# Minibinder mutations at the strand and helix site of a SUMO3-like protein

A phenylalanine on a β-strand, with a helix alongside and several lysines nearby, marks this site on small ubiquitin-related modifier 3-like. The binder is an 83-residue minibinder. Every structure and outcome here is computed, and none rests on a binding measurement.

Target sequence: MSEDKPKEGVKTENDHINLKVAGQDGSVVQFKIKRHTPLSKLMKAYCERQGLSIRQIRFRFDGQPINETDTPAQLEMEDEDTIDVFQQQTGGSC

Starting binder: PPFHIRKIAVADNPEDLEIAFRNIDNDPRAIDYIALPRPASLYMRRLLMILSRRYGVRFNPLSEYMSREWEEVIRRLVRRALQ

Structure prediction before any mutation:
Amino acid sequence: MSEDKPKEGVKTENDHINLKVAGQDGSVVQFKIKRHTPLSKLMKAYCERQGLSIRQIRFRFDGQPINETDTPAQLEMEDEDTIDVFQQQTGGSC
Amino acid sequence: PPFHIRKIAVADNPEDLEIAFRNIDNDPRAIDYIALPRPASLYMRRLLMILSRRYGVRFNPLSEYMSREWEEVIRRLVRRALQ
Repeated sequence: MSEDKPKEGVKTENDHINLKVAGQDGSVVQFKIKRHTPLSKLMKAYCERQGLSIRQIRFRFDGQPINETDTPAQLEMEDEDTIDVFQQQTGGSC
Repeated sequence: PPFHIRKIAVADNPEDLEIAFRNIDNDPRAIDYIALPRPASLYMRRLLMILSRRYGVRFNPLSEYMSREWEEVIRRLVRRALQ
């Protein structure tokens, strides 16, 4: 297999990547974010768009919790990587 | 398409906003929500509403002021949108 993978987003800026945030219900929200932007901004935007409380959910990448100061570059995320969202057990909060 | 996937751009600085609108110029359905780090002042709210109506994109709720660099980029984008 060659290392030269096809570039489907050839007009995408080099510093931005597309990330997917997958909910337990099968929903997916796609984010376009810079590699050096703190993921806390992504998590806040997700909660604002979905109408959720950030205190009631948790984000994981590769099975590891995402800290508020982590960036895609620090976690070595690649284009089209997926972040998983889980409900924190709080007894039926939305 | 059978469903609409929500596509959110996180604009951490004014350059990110320019890139987001360049993507929208190439594909009007590329982005449907833009998250700004600090919501605009009341004056900038009107300018963002112009962009929202022209491009079909929404912004996070507005409650505070923006720095001069953000204002300059947003004004430039509005001038482009009105041409």

In the starting model, the binder's first strand pairs with the strand carrying target F31, through backbone hydrogen bonds from binder R6, I8 and V10 to target Q30 and K32. Binder I8 and V10 both lie against that phenylalanine, while binder D12, D16 and R22 form salt bridges with target K41, K34 and E13, respectively.

Mutations always refer to the binder. Each round builds on, and is compared with, the incumbent, meaning the best design so far.

## Round 1: R6L, K7M, D16L

In simulations of the complex, the R6L, K7M, D16L variant is predicted to bind less favorably than the incumbent. Binder R6, in the loop before the first strand, originally hydrogen-bonds to target Q50, and binder K7 only grazes target Q30. Leucine can supply neither that hydrogen bond nor the salt bridge from binder D16 to target K34. The variant has no reliable docked position, so these losses are only possible causes.

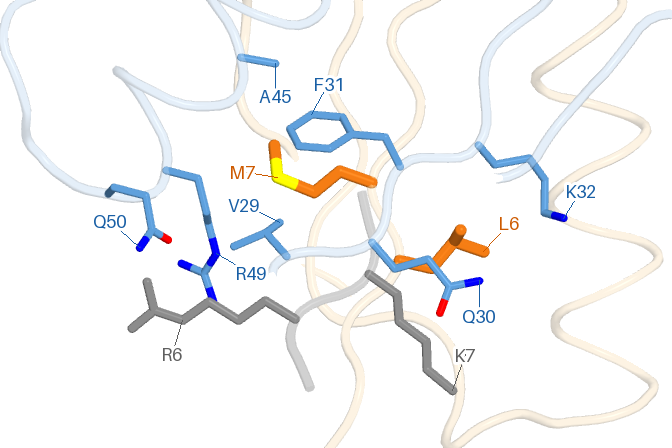
R6L and K7M overlaid on the earlier pose, with old side chains gray, new ones orange, and target V29, Q30, F31, K32, A45, R49 and Q50 blue. Throughout, dashed lines are the polar contacts of just the one model drawn; the discussion ignores those that don't recur across predictions.

## Round 2: I8V, V10W, D16W

The I8V, V10W, D16W mutant is expected to bind less avidly than the incumbent. Of the two strand residues resting on target F31, one shrinks and the other becomes much bulkier, while the first helix loses its acid opposite target K34. Poor fit is plausible, but the modelled complex is too uncertain to show new contacts.

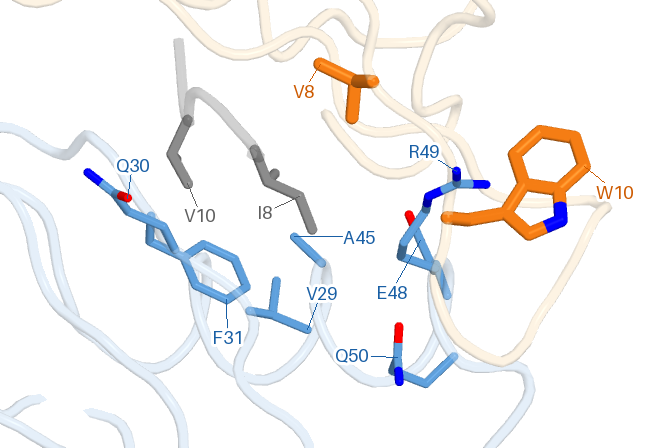
I8V and V10W overlaid on the earlier pose, near target V29, F31, A45 and R49.

## Round 3: I5F, A35I

The model suggests that I5F with A35I leaves affinity lower than before. In the incumbent, binder loop residue I5 brushes target V28 and Q30, and binder A35, on the second strand, just reaches target A45. Larger side chains may crowd these margins, though no dependable pose is available to confirm it.

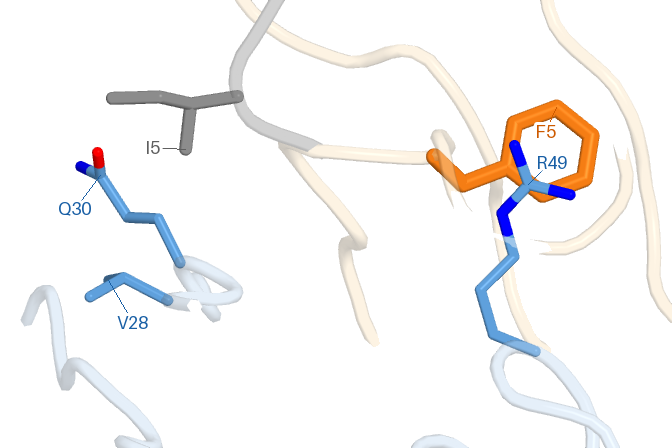
I5F overlaid on the earlier pose, near target V28, Q30 and R49.

## Round 4: I8E, D16S

Predicted binding under I8E and D16S is impaired. Binder I8 normally sits among target V29, F31 and R49. Glutamate would bring a charge into that largely nonpolar contact, and serine at binder position 16 cannot form a salt bridge with target K34. Either could matter, and the variant cannot be placed with confidence.

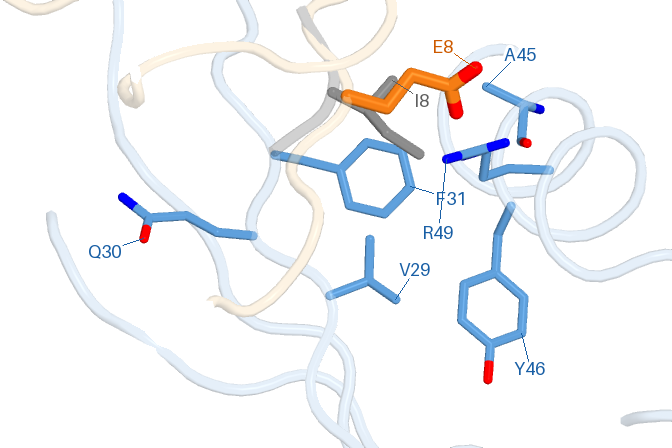
I8E overlaid on the earlier pose, near target V29, F31, Y46 and R49.

## Round 5: I5S, D16F

The I5S, D16F variant is computed as likely a looser binder than the incumbent. Serine offers less nonpolar surface to target V28, and phenylalanine removes the charge facing target K34. The binding geometry is again unresolved. Each replacement of binder D16 so far accompanies a setback, which hints that the acid is useful, but none is tested alone.

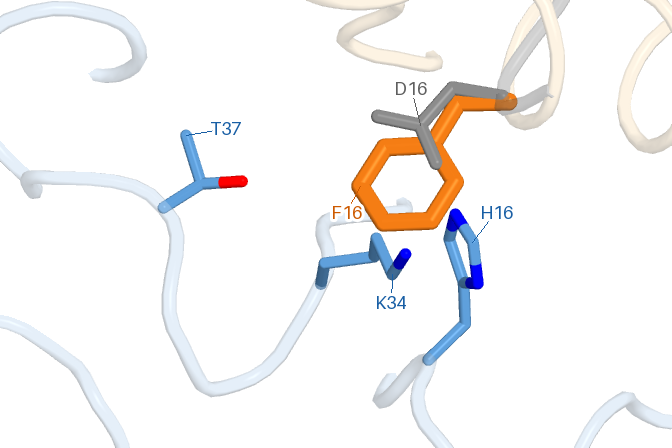
D16F overlaid on the earlier pose, near target H16, K34 and T37.

## Round 6: V10A, E15Y

Simulated with the target, the V10A, E15Y variant is predicted to bind less favorably than the incumbent. Binder V10 nestles against target F31 and I33, whereas binder E15, in the first helix, hardly meets target K34. Alanine probably underfills the hydrophobic contact, although no trustworthy pose emerges and the tyrosine may also contribute. The starting design remains the incumbent.

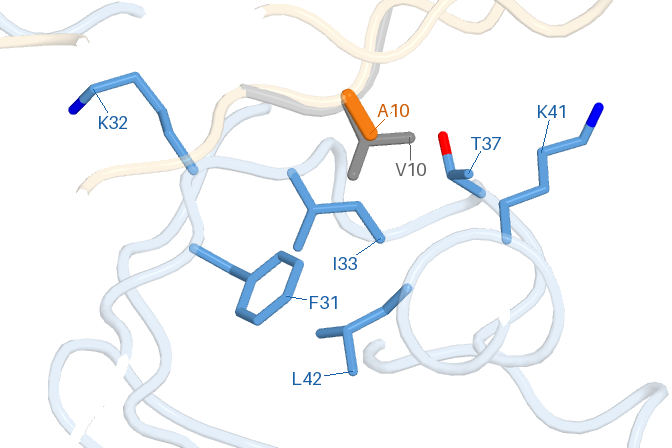
V10A overlaid on the earlier pose, near target F31, I33, K41 and L42.

## Round 7: R6P

The R6P mutant is predicted to bind more avidly than the incumbent. Proline keeps the contacts with target V29 and R49 and the backbone hydrogen bond to target Q30. It gives up the hydrogen bond to target Q50 but removes a positive charge beside target R49, and binder I5 now settles against target V28 and V29.

Less repulsion and a stiffer loop may both help. Leucine also removes the charge in round 1, but lacks proline's rigidity and comes with other mutations. R6P is carried forward.

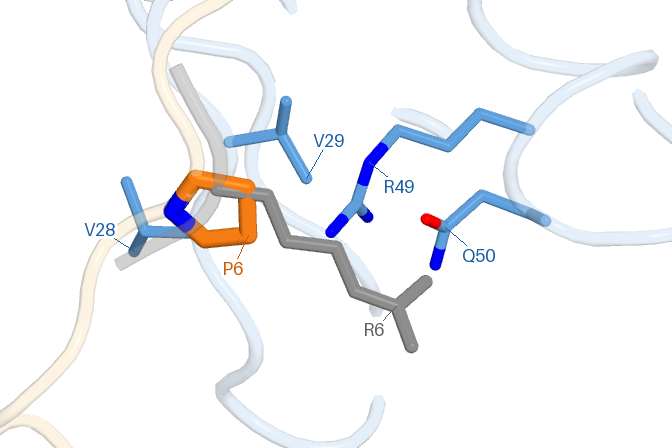
R6P with target V28, V29, R49 and Q50.

## Round 8: K7V, N13E, N26R

The model suggests that K7V, N13E and N26R together leave affinity far higher than before. At binder position 7, lysine contacts target Q30, while valine, a good strand former, also reaches target K32. The binder's new loop glutamate turns a glancing contact with target K34 into a salt bridge. Binder R26, in the first helix, pairs with target E13, where asparagine has no stable partner.

Elsewhere, binder I31 meets target K32 and binder E64 pairs with target K41, though binder P6 leaves target V29. Better charge matching is a plausible explanation, with no single mutation isolated. All three are carried forward.

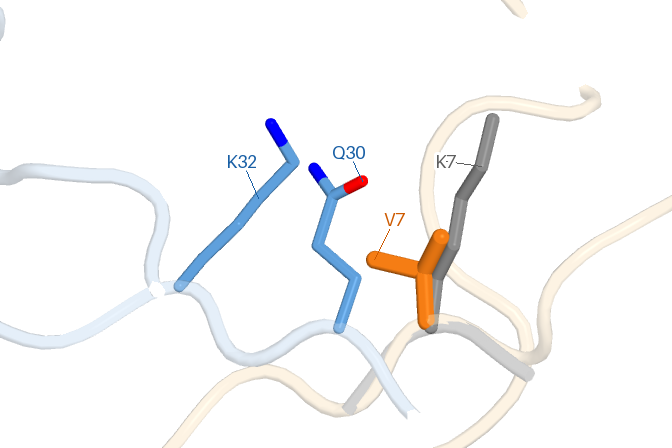
K7V with target Q30 and K32.

## Round 9: I5F

Modelled binding under I5F is severely impaired. Isoleucine lies across target V28, V29 and Q30, but the ring retains only V28. Despite some added contacts elsewhere, binder I19 loses target H16, binder E64 loses target K41, and binder R58 approaches the like-charged target R49. The ring seems to fit this strand surface poorly and to disturb the wider interface.

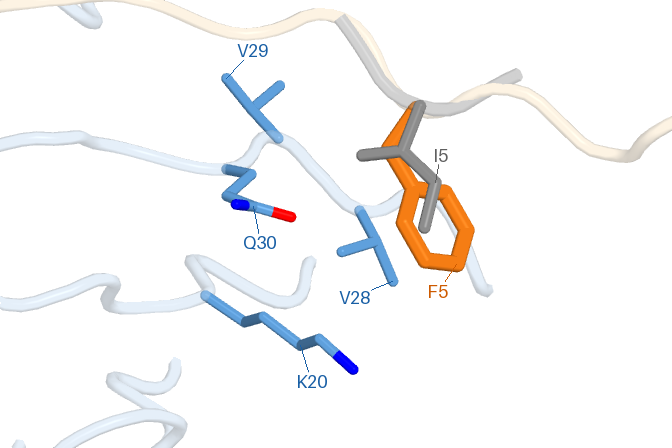
I5F with target K20, V28, V29 and Q30.

## Round 10: V7Y, I8M

The V7Y, I8M variant is predicted to be a far looser binder than the incumbent. Tyrosine keeps valine's contacts and adds a hydrogen bond to target N18. Methionine preserves the backbone pairing but trades target V29 for A45. Binder I5, V10 and I31 lose their respective contacts with target V29, F31 and K32, suggesting that the paired strands fit less snugly.

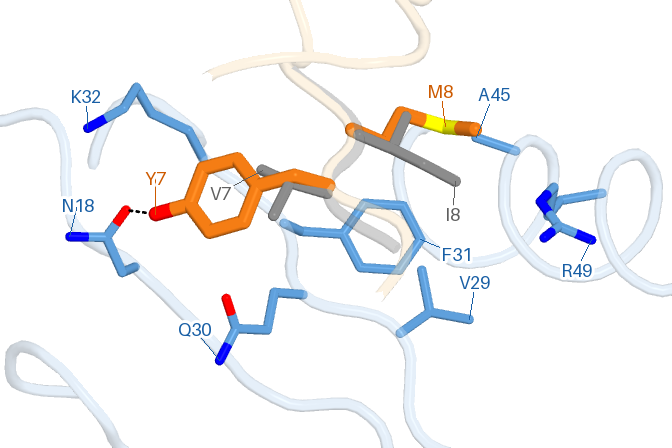
I8M and V7Y with target N18, V29, F31, K32, A45 and R49.

## Round 11: I24L, L42R, R58E

In simulations, the I24L, L42R, R58E variant is predicted to bind less favorably than the incumbent. These positions lie in the binder's first helix, second helix and third strand, and none holds a lasting target contact before or after. The contacts do not explain the result.

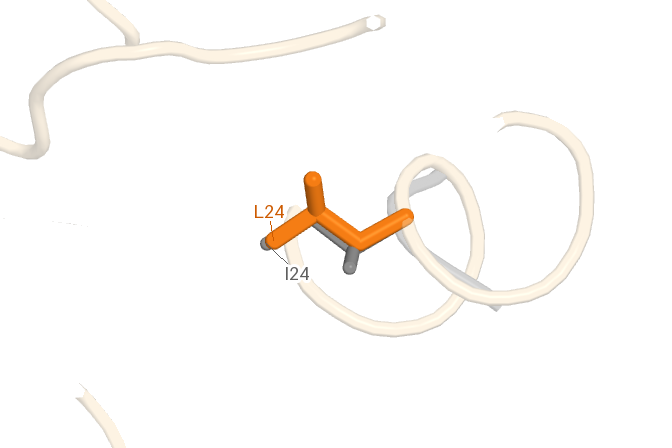
I24L, with no target residue near enough to draw.

## Round 12: V7L, I8Y, D12Y

The V7L, I8Y, D12Y mutant is expected to bind far less avidly than the incumbent. Leucine loses target K32, and binder Y8 adds target A45 to isoleucine's contacts. In the loop, binder Y12 gains target P38 but forfeits the salt bridge to target K41. As in round 10, binder V10 parts from target F31 and binder I31 from target K32. Crowding along the strand and the missing charge may both contribute.

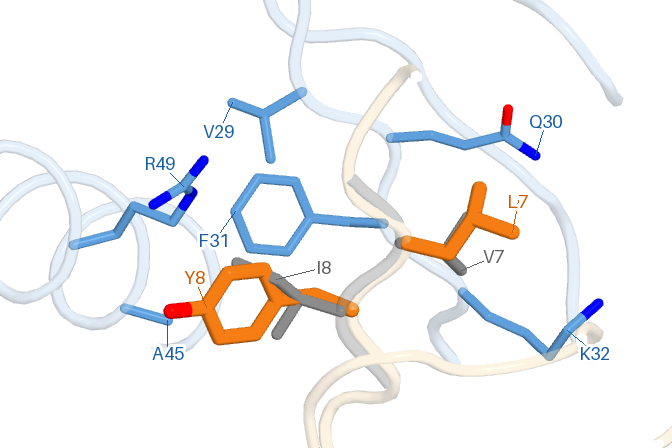
I8Y and V7L with target V29, Q30, F31, K32, A45 and R49.

## Round 13: A35M

The model suggests that A35M leaves affinity far lower than before. Methionine rests on target A45, which alanine only skims, and binder V10 and D16 gain contacts with target K41 and K34. These gains do not account for the drop. One possibility is that the binder's second strand has too little room beside the target helix, which would also fit A35I in round 3.

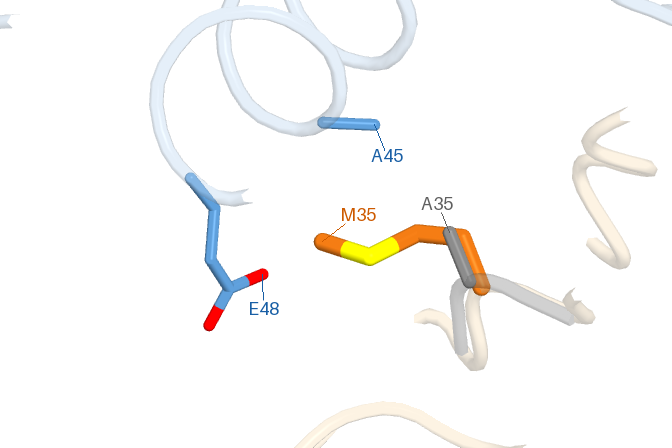
A35M with target A45 and E48.

## Round 14: I19Y, N60I

Predicted binding under I19Y and N60I is improved. In the binder's first helix, tyrosine keeps the contact with target H16 and drops the one with target T12. On the third strand, isoleucine reaches target A45 and E48, where asparagine makes no persistent contact, and binder L62 meets target K44. Added nonpolar coverage of the target helix may explain the gain, though the mutations are not separated. Both are carried forward.

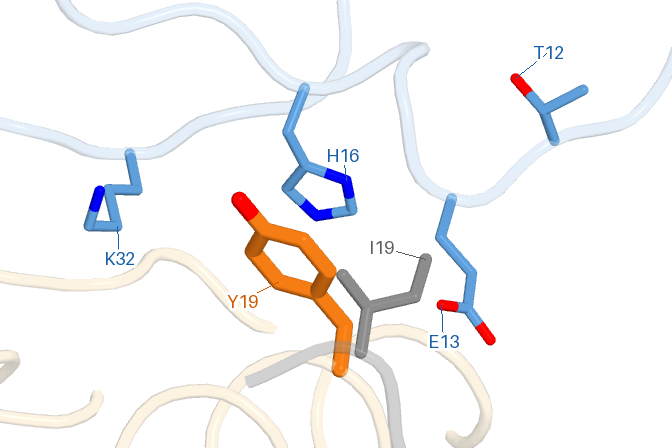
I19Y with target T12, E13, H16 and K32.

## Round 15: V7Y

The V7Y variant is computed as likely looser than the incumbent. Tyrosine still touches target Q30 and K32 and again hydrogen-bonds to target N18, so the contacts offer no clear cause. Compact valine may simply suit this strand position better. The larger drop in round 10 suggests a further cost from I8M, although the incumbents differ.

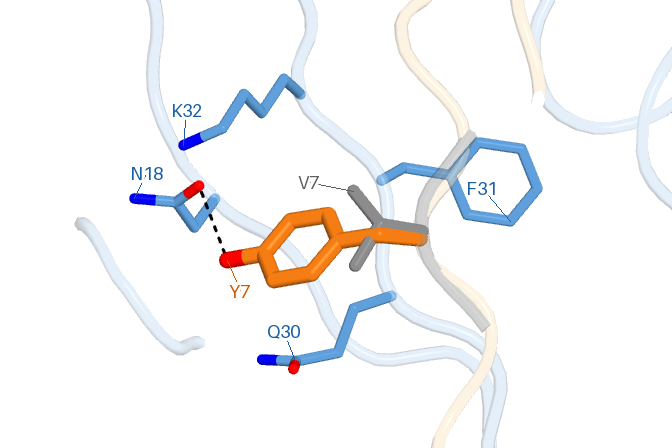
V7Y with target N18, Q30, F31 and K32.

## Round 16: R22Y

In the simulated complex, the R22Y variant is predicted to bind about as favorably as the incumbent. By now binder R22, in the first helix, only grazes target E13, and tyrosine finds no regular partner. There appears to be little to lose here, and the incumbent stays.

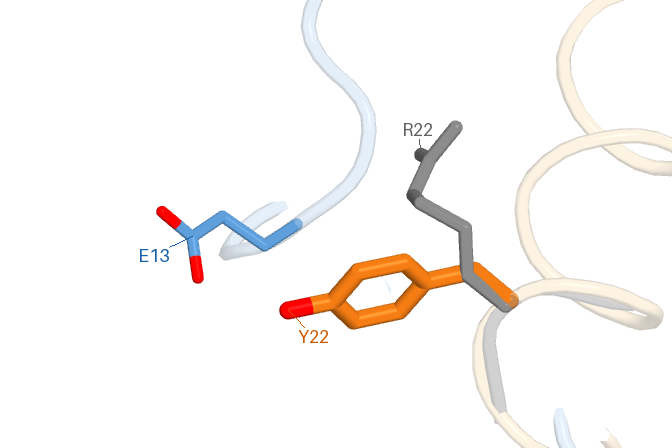
R22Y with target E13.

## Round 17: P61F

The P61F mutant is expected to bind much as the incumbent does. At this third-strand position, proline and phenylalanine both make only marginal contact with target K44 and E48. The ring apparently adds no useful packing, and it is not retained.

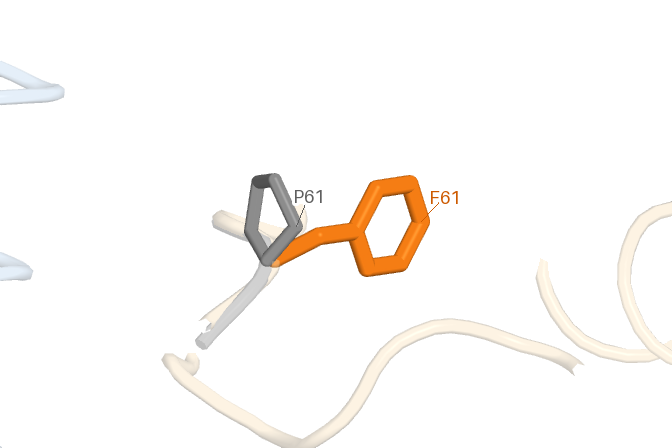
P61F, with no target residue near enough to draw.

## Round 18: E15G, Y19I

The model suggests that E15G with Y19I leaves affinity about where it was. Glycine loses the salt bridge that binder E15 now makes with target K34, and binder residue 19 shifts from target H16 to target E13. Binder E13 and D16 also lie by that lysine, which may make a third acid dispensable. The incumbent is unchanged.

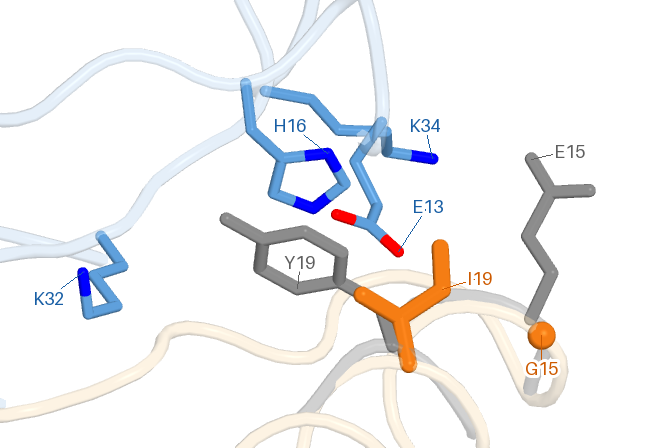
Y19I and E15G with target E13, H16, K32 and K34.

## Round 19: V10I, Y19I, R22D

Modelled binding under V10I, Y19I and R22D is essentially preserved. Binder I10 keeps valine's contacts and extends to target K41 and L42. Binder I19 stays on target H16, binder D22 loses arginine's faint contact with target E13, and binder D12 gains a hydrogen bond to target T37. None of these mutations is kept.

Reverting binder Y19 twice without an evident cost points to N60I as the useful mutation of round 14, though neither reversion is made alone.

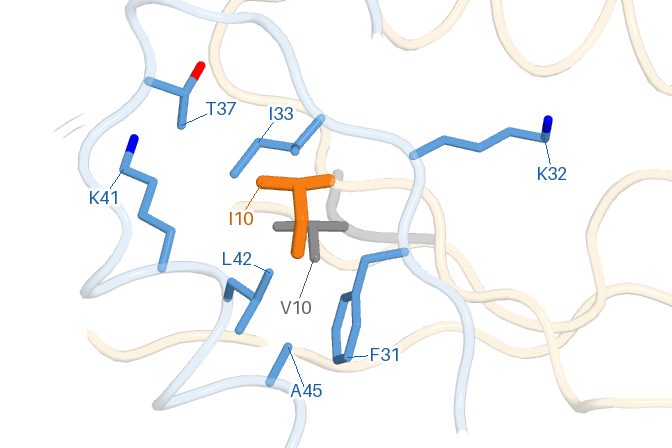
V10I with target F31, I33, T37, K41 and L42.

## The final design

The best design overall is the round 14 variant, which carries R6P, K7V, N13E, I19Y, N26R and N60I. It is predicted to bind far better than the start, and its interface is modelled with confidence.

Final binder: PPFHIPVIAVADEPEDLEYAFRNIDRDPRAIDYIALPRPASLYMRRLLMILSRRYGVRFIPLSEYMSREWEEVIRRLVRRALQ

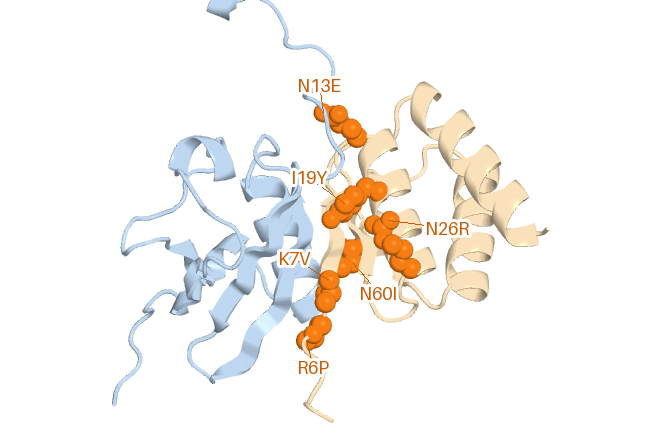
The whole final complex, with the target pale blue, the binder pale orange and side chains that differ from the start as orange spheres.

## What this target wants from a binder

The predictions favor a binder strand that pairs with the backbone of target Q30 and K32 and presents modest, β-branched hydrophobic side chains. Binder I5 covers target V28 and V29, binder V7 lies over target Q30 and K32, and binder I8 and V10 share target F31. Isoleucine appears tolerated at binder position 10. At binder position 6, beside target R49, proline is favored over arginine.

Around this core, the favored designs meet target lysines with acids: binder D12 faces target K41, and binder E13, E15 and D16 surround target K34, with E15 apparently dispensable. Binder I60 and L62 add nonpolar contact along the target helix, while binder positions 19, 22 and 61 seem more permissive.

The predictions disfavor phenylalanine at binder position 5, tyrosine at 7 and methionine at 35, each tested alone. Combined mutations also caution against replacing binder I8, putting alanine or tryptophan at position 10, or removing the acids at 12 and 16. Where the fit is already close, a larger side chain can add a contact and still lower predicted affinity.